# Substitutions in a minibinder against a Bosea DUF6894 protein

The target surface covered by this binder combines a largely nonpolar helix face, the strands beside it and a loop rich in acidic residues. It belongs to a DUF6894 domain-containing protein from an unclassified Bosea, and the sequence used may be just one domain.

Target sequence: MARFYFDTDDGTAADADDEGVDFPDRESAKNAAHAILAVMIGEKLPISDNIGLRVVVRDEYGRPFYRAGLNLEGAEIPQA

Starting minibinder, 88 residues: MPYISKDGKYLIEPFRFKYKDKDGKERIEQITFKVPLNDLKTLYRNASSILRDYRENMSEEDRRKVRRLVIRAFLFMYAFLAQYEANQ

In silico complex, binder last:
Amino acid sequence: MARFYFDTDDGTAADADDEGVDFPDRESAKNAAHAILAVMIGEKLPISDNIGLRVVVRDEYGRPFYRAGLNLEGAEIPQA
Amino acid sequence: MPYISKDGKYLIEPFRFKYKDKDGKERIEQITFKVPLNDLKTLYRNASSILRDYRENMSEEDRRKVRRLVIRAFLFMYAFLAQYEANQ
Repeated sequence: MARFYFDTDDGTAADADDEGVDFPDRESAKNAAHAILAVMIGEKLPISDNIGLRVVVRDEYGRPFYRAGLNLEGAEIPQA
Repeated sequence: MPYISKDGKYLIEPFRFKYKDKDGKERIEQITFKVPLNDLKTLYRNASSILRDYRENMSEEDRRKVRRLVIRAFLFMYAFLAQYEANQ
């Protein structure tokens, strides 16, 4: 068990995690970062066609060791 | 803190947050996450829905605070499940 910190950015607000959550290992913390992205994309869809999401995971010493992100880039195709 | 329901089928976490409504009055919402232990998709859907359903009734500052609280509640439930399965 170790405490991990999850800094998030949804394109409109960045949020540094100053509290953290305990996980058994780094692998489970990385999976939690992916799970956070799923929550954030679920908030933005279906309305937005330009989405940029990021999560940075920091270890118990506050050091970043993993980052993950999702991008949605929608565009209309011009008609001739 | 998350806990298991008496029938052993659900993971439960009560969740509260405060915001100021359009009239400037402080409101307190209490929502209970109730997630089947074998269906993590419900967990994601519940967290996303809170963020989506309340965002238009809040100031930008309140939205940031509630977003942090919802993500943290979600992480507690997710960590509980990871720890629970490791001990099975």

The binder's first helix lies along the target helix from Ala35 to Glu43. Its second helix presents arginines to target Asp10, Asp15 and Glu19, and hydrophobic side chains to the patch around target Phe6, Phe23 and Ile36.

All structures and binding outcomes here are computed, not measured. Each variant is compared with the parent, meaning the best design so far.

## L51M

What happens when binder Leu51, in the first helix, becomes methionine?

Prediction: Affinity is expected to stay about the same, so the parent is kept. Methionine rests against target Glu43 as leucine does and also reaches Val39, while binder Arg55 gains a salt bridge to Glu43. These additions bring no clear advantage.

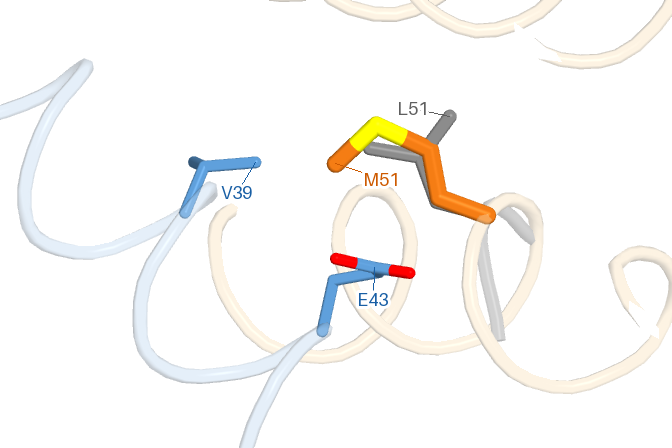
L51M beside target Val39 and Glu43, with the old side chain gray, the new one orange and target residues blue. Dashes in these pictures mark polar contacts in a single prediction; the description keeps to bonds found in a majority of the models.

## L51F

How does phenylalanine fare at the same position?

Prediction: No real change in affinity is expected, and Leu51 stays. The ring still meets target Glu43, which gains salt bridges from binder Arg63 and Arg67. Binder Ala47 and Ser48 lose their contacts with target Val39 and Gly42, so gains and losses may cancel.

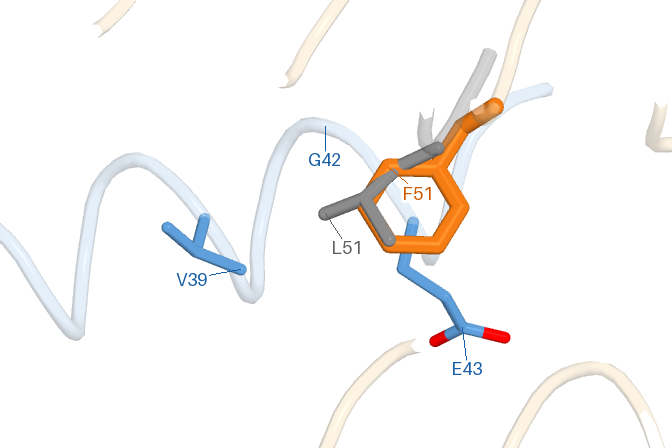
L51F near target Val39, Gly42 and Glu43, with the old binder laid onto the new pose.

## Y44H and Y78A

What if binder Tyr44 in the first helix becomes histidine, and Tyr78 in the second becomes alanine?

Prediction: The pair is expected to leave affinity much as it is, and is not adopted. His44 keeps target Ala38 but loses Ala35. Ala78 keeps target Phe23 but gives up Asn31, Ala32 and Ala35. New contacts, from binder Leu75 to target Phe23 and binder Ala82 to target Pro24, may compensate.

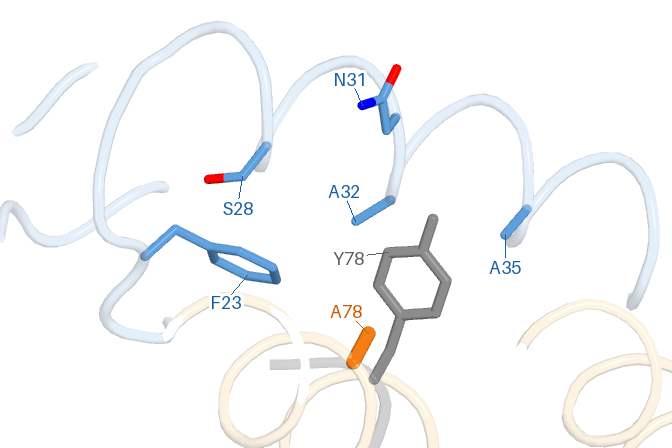
Y78A with target Phe23, Asn31, Ala32 and Ala35.

## L51H and Y78I

What comes of pairing histidine at binder position 51 with isoleucine at 78?

Prediction: This variant is expected to reduce affinity. His51 still touches target Glu43, while Ile78 retains target Phe23 and Ala32 but loses Asn31 and Ala35. Binder Ser48 also loses its hydrogen bond to the target backbone. The effects of the two substitutions cannot be separated.

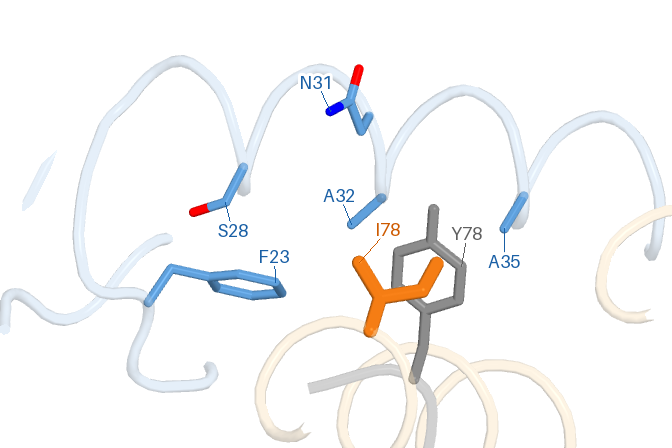
Y78I with target Phe23, Asn31, Ala32 and Ala35.

## R67P

What does proline do in place of binder Arg67, in the second helix?

Prediction: It is expected to reduce affinity. Arginine forms a hydrogen bond with target Thr8 and a salt bridge with Asp10, whereas proline only grazes target Glu43. Lacking a backbone amide hydrogen, proline may also disturb the helix.

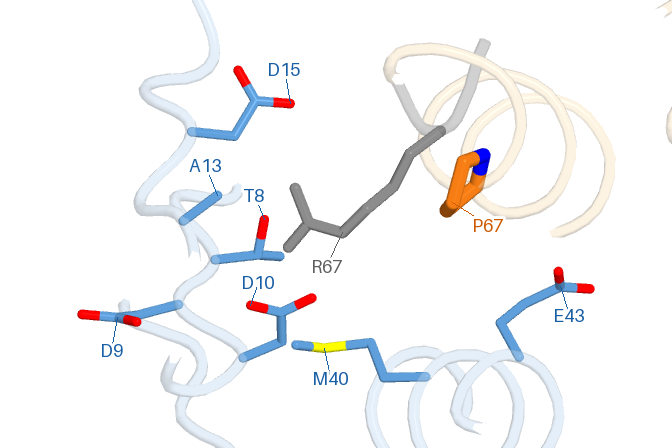
R67P with target Thr8, Asp10 and Glu43.

## L51R

How does the design respond to arginine at binder position 51?

Prediction: Reduced affinity is expected. Arg51 lies against target Glu43, as leucine does, without forming a salt bridge. Binder Ser48 and Arg52 lose their hydrogen bonds to the backbone of target Val39 and Gly42, suggesting that the long, charged side chain unsettles the first helix's fit.

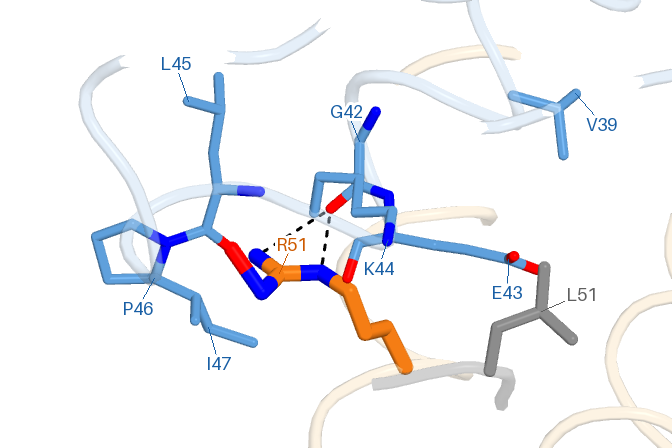
L51R with target Val39, Gly42, Glu43 and Lys44.

## S48K

What follows when binder Ser48, in the first helix, becomes lysine?

Prediction: The substitution is expected to reduce affinity. Lysine keeps contact with target Gly42 but loses serine's hydrogen bond to the Val39 backbone. Binder Arg52 and Arg55 lose their bonds to the target backbone too. A small residue probably lets the helices approach more closely.

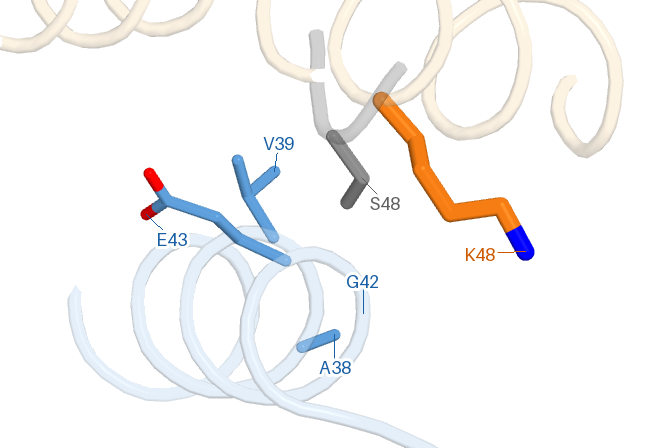
S48K with target Ala38, Val39, Gly42 and Glu43.

## N38D

What is the effect of changing Asn38, in a binder loop, to aspartate?

Prediction: It is expected to enhance affinity, and this variant becomes the parent. Neither residue makes a steady contact with the target. Elsewhere, binder Arg67 gains a hydrogen bond to the backbone of target Ala13, but the contacts do not explain how the added negative charge helps.

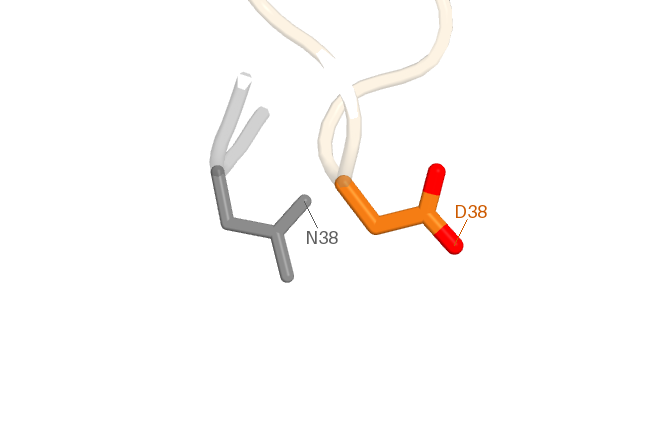
N38D, with no target residue close enough to be drawn.

## R55M and A79K

What if binder Arg55 in the first helix becomes methionine, and Ala79 in the second becomes lysine?

Prediction: Together they are expected to reduce affinity greatly. Met55 only brushes target Glu43, losing arginine's salt bridge and backbone hydrogen bond there. Lys79 trades alanine's contact with target Phe23 for a hydrogen bond to the Asp22 backbone. The lost Glu43 bonds are a plausible cause, though this pair does not isolate them.

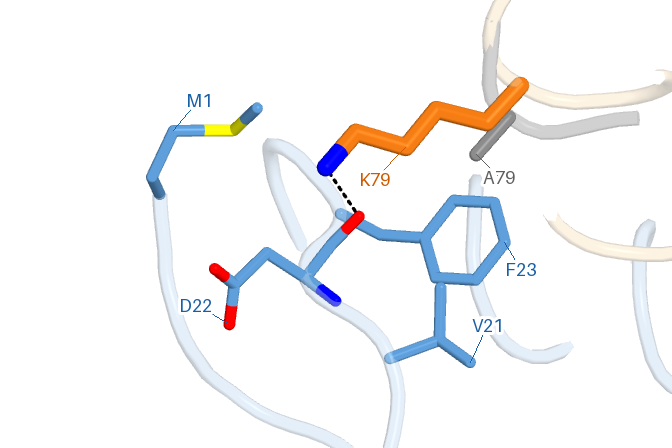
A79K with target Met1, Val21, Asp22 and Phe23.

## A82E

How does glutamate fare in place of binder Ala82, late in the second helix?

Prediction: Enhanced affinity is expected, so A82E joins N38D in the parent. Alanine has no steady target contact, and glutamate just reaches target Ser28. The benefit may be indirect: binder Arg64 gains a salt bridge to target Asp15, and binder Arg67 a hydrogen bond to the backbone of target Thr8.

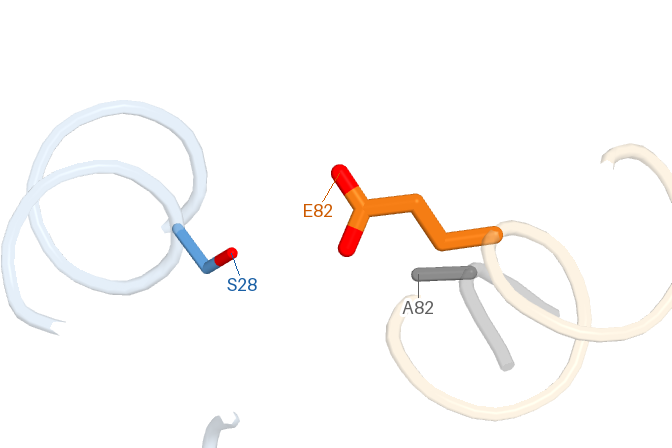
A82E beside target Ser28.

## L75A

What happens when binder Leu75, in the second helix, becomes alanine?

Prediction: This is expected to reduce affinity sharply. Leucine nestles among target Phe6, Val21 and Ile36, and a methyl group probably cannot fill that hydrophobic space. The variant cannot be placed reliably on the target, so its contacts are unknown.

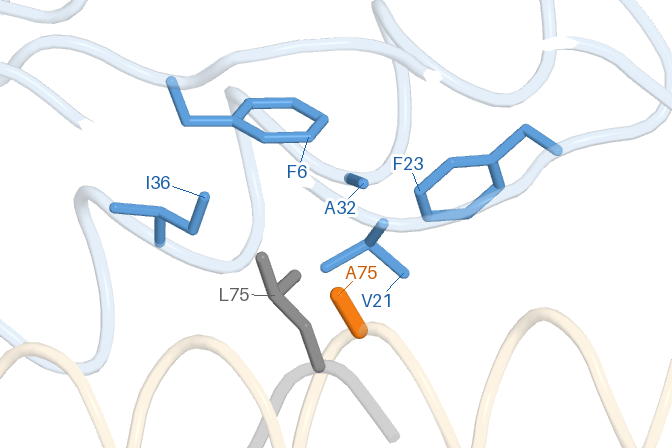
L75A with target Phe6, Val21 and Ile36.

## R67N

What does asparagine do at binder position 67?

Prediction: A large reduction in affinity is expected. The parent's arginine forms hydrogen bonds with target Thr8 and Ala13 and a salt bridge with Asp10. Asparagine makes no lasting contact, and binder Arg64 loses target Asp15 as well. Polarity without arginine's reach and charge seems insufficient.

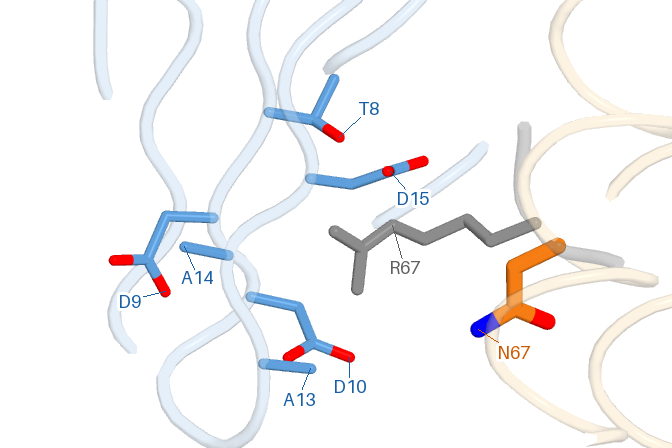
R67N with target Thr8, Asp10, Ala13 and Asp15.

## L75M and E82Q

What comes of methionine at binder position 75 together with glutamine at 82?

Prediction: The combination is expected to reduce affinity. Met75 keeps leucine's target partners, Phe6, Val21 and Ile36, while Gln82 loses the light touch on target Ser28. Binder Arg67 and Arg68 lose hydrogen bonds to the backbone of target Thr8 and Ala16. Altered packing, lost charge or both could be responsible.

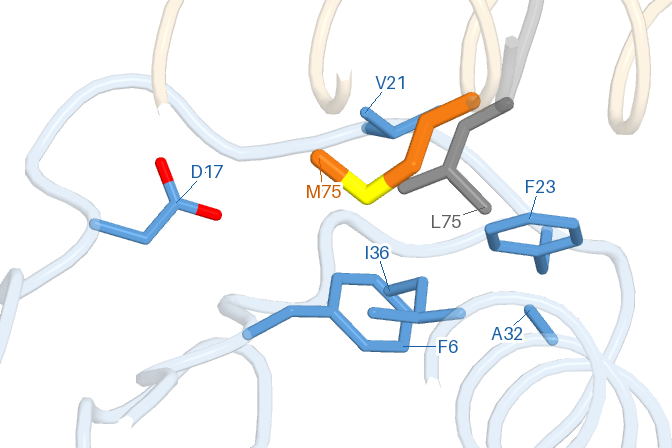
L75M with target Phe6, Val21 and Ile36.

## F74W

What if binder Phe74, in the second helix, becomes tryptophan?

Prediction: Tryptophan is expected to reduce affinity greatly. Both rings meet target Ala35 and Val39, but binder Arg55 loses its salt bridge to target Glu43, and binder Arg67 its hydrogen bonds to target Thr8. The bulkier ring may shift the binder enough to disturb these polar contacts.

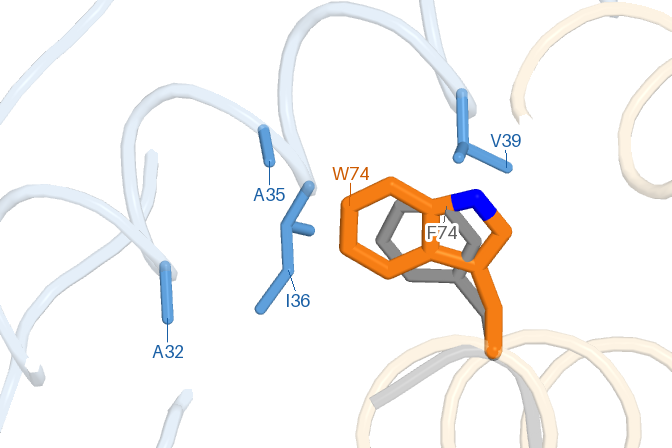
F74W with target Ala32, Ala35, Ile36 and Val39.

## R52E and R67T

How does the binder fare with glutamate for Arg52, in its first helix, and threonine for Arg67?

Prediction: Much reduced affinity is expected. Glu52 loses arginine's hydrogen bond to the backbone of target Gly42 and its contact with Glu43, which may now repel it. Thr67 gives up target Thr8, Asp10 and Ala13 and merely skims Glu43. Both substitutions could contribute.

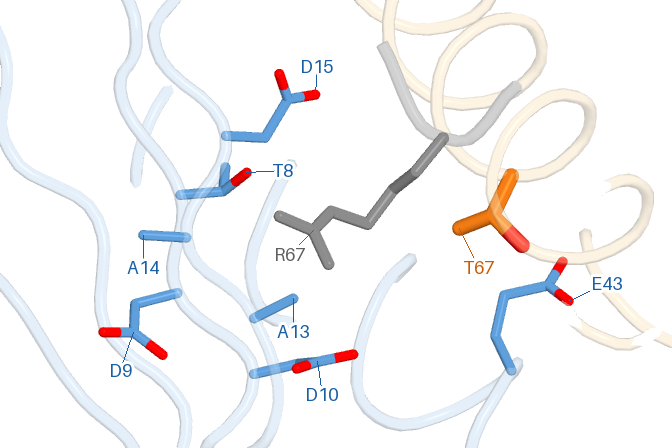
R67T with target Thr8, Asp10, Ala13 and Glu43.

## I71L

What follows when binder Ile71, in the second helix, becomes leucine?

Prediction: Expected affinity is essentially unchanged, and Ile71 stays. Leucine preserves the contacts with target Ile36 and Met40 and adds Val39. This nonpolar patch appears to accept either shape.

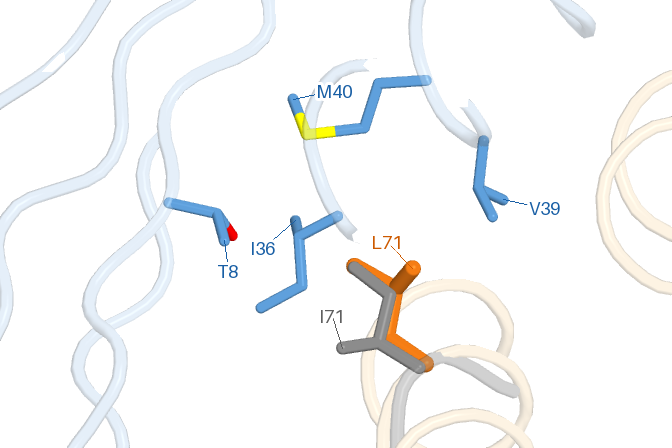
I71L with target Ile36, Val39 and Met40.

## R45E and A79K

What happens when A79K is paired with glutamate in place of binder Arg45, in the first helix?

Prediction: The pair is expected to enhance affinity, and both substitutions enter the parent. Position 45 has no steady target contact before or after. Lys79 retains alanine's contact with target Phe23 and adds a hydrogen bond to the Asp22 backbone, while binder Arg68 gains salt bridges to target Asp17 and Glu19. Neither substitution can be credited alone, but the result points to R55M as the likelier liability in the earlier pairing.

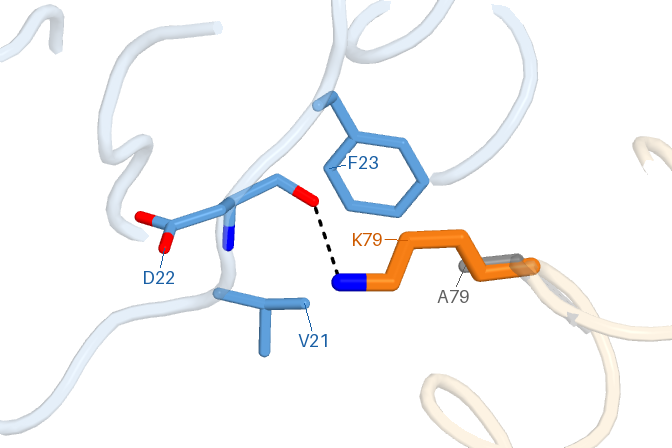
A79K with target Val21, Asp22 and Phe23.

## R64N

What does asparagine do in place of binder Arg64, in the second helix?

Prediction: It is expected to reduce affinity steeply. Arginine lies against target Ala13 and forms a salt bridge with Asp15, which the shorter, neutral asparagine scarcely reaches. Binder Tyr44 also moves from target Ala35 and Ala38 to Val39 and Glu43, suggesting that the binder slips along the surface.

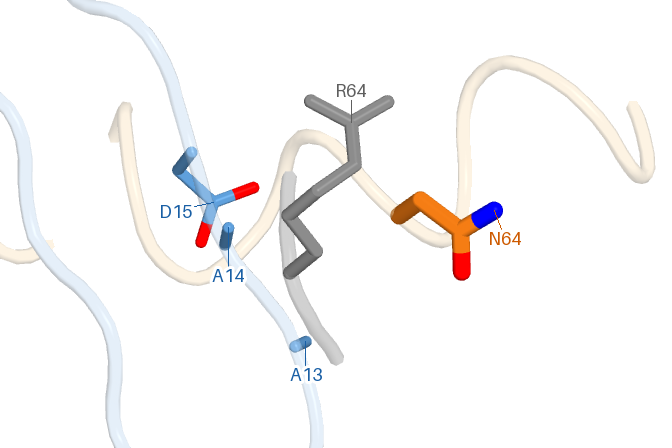
R64N with target Ala13, Ala14 and Asp15.

## R55I

How does isoleucine fare at binder position 55?

Prediction: Affinity is expected to be greatly reduced, so the parent stands. Isoleucine makes only glancing contact with target Glu43 and cannot supply arginine's salt bridge or hydrogen bond. Binder Arg67 also leaves target Thr8 for Glu43, close to the like charge of target Lys44. Arg55 therefore seems to help hold the binder in register.

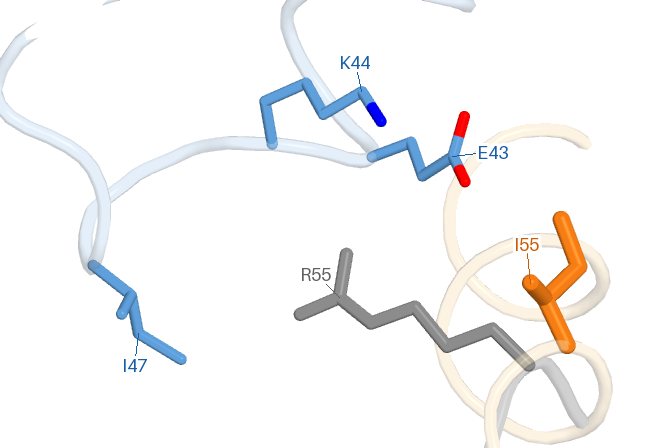
R55I with target Glu43, Lys44 and Ile47.

## The design with N38D, R45E, A79K and A82E

The best design carries these four substitutions. Together they are expected to enhance affinity greatly over the start, and the interface is predicted with confidence.

Final sequence: MPYISKDGKYLIEPFRFKYKDKDGKERIEQITFKVPLDDLKTLYENASSILRDYRENMSEEDRRKVRRLVIRAFLFMYKFLEQYEANQ

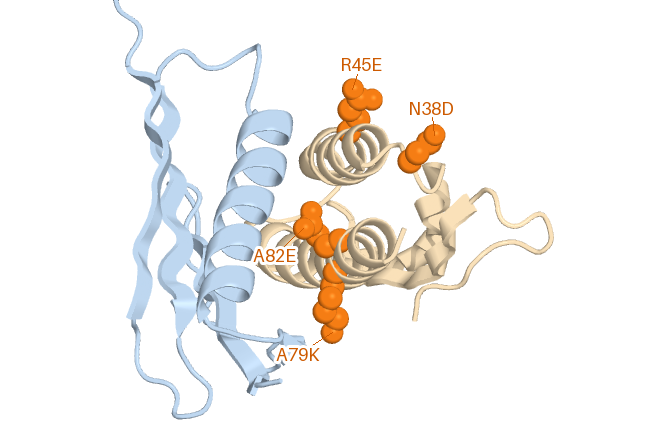
The final complex, with the target pale blue, the binder pale orange and the side chains of N38D, R45E, A79K and A82E as orange spheres.

## What does this target want from a binder?

The predictions favor a hydrophobic center flanked by arginines. In the center, binder Leu75 fits against target Phe6, Val21 and Ile36, binder Phe74 covers target Ala35 and Val39, and position 71 takes isoleucine or leucine. Around it, binder Arg55, Arg64 and Arg67 pair with target Glu43, Asp15 and Asp10, respectively. Binder Arg68 and Arg72 also engage the acidic loop, though no variant tests them.

On the binder's first helix, the models prefer serine to lysine at 48 and accept leucine, methionine or phenylalanine at 51. The predicted gains come from the margins or outside the interface: Asp38, Glu82, and Glu45 together with Lys79. Each gain coincides with extra target contacts from existing arginines.

The predictions argue against replacing binder arginines 55, 64 or 67 with neutral residues, shrinking Leu75 to alanine, enlarging Phe74 to tryptophan, or placing long, positive side chains at 48 or 51. Even on this acidic target, positive charge appears to help only where it fits the local geometry.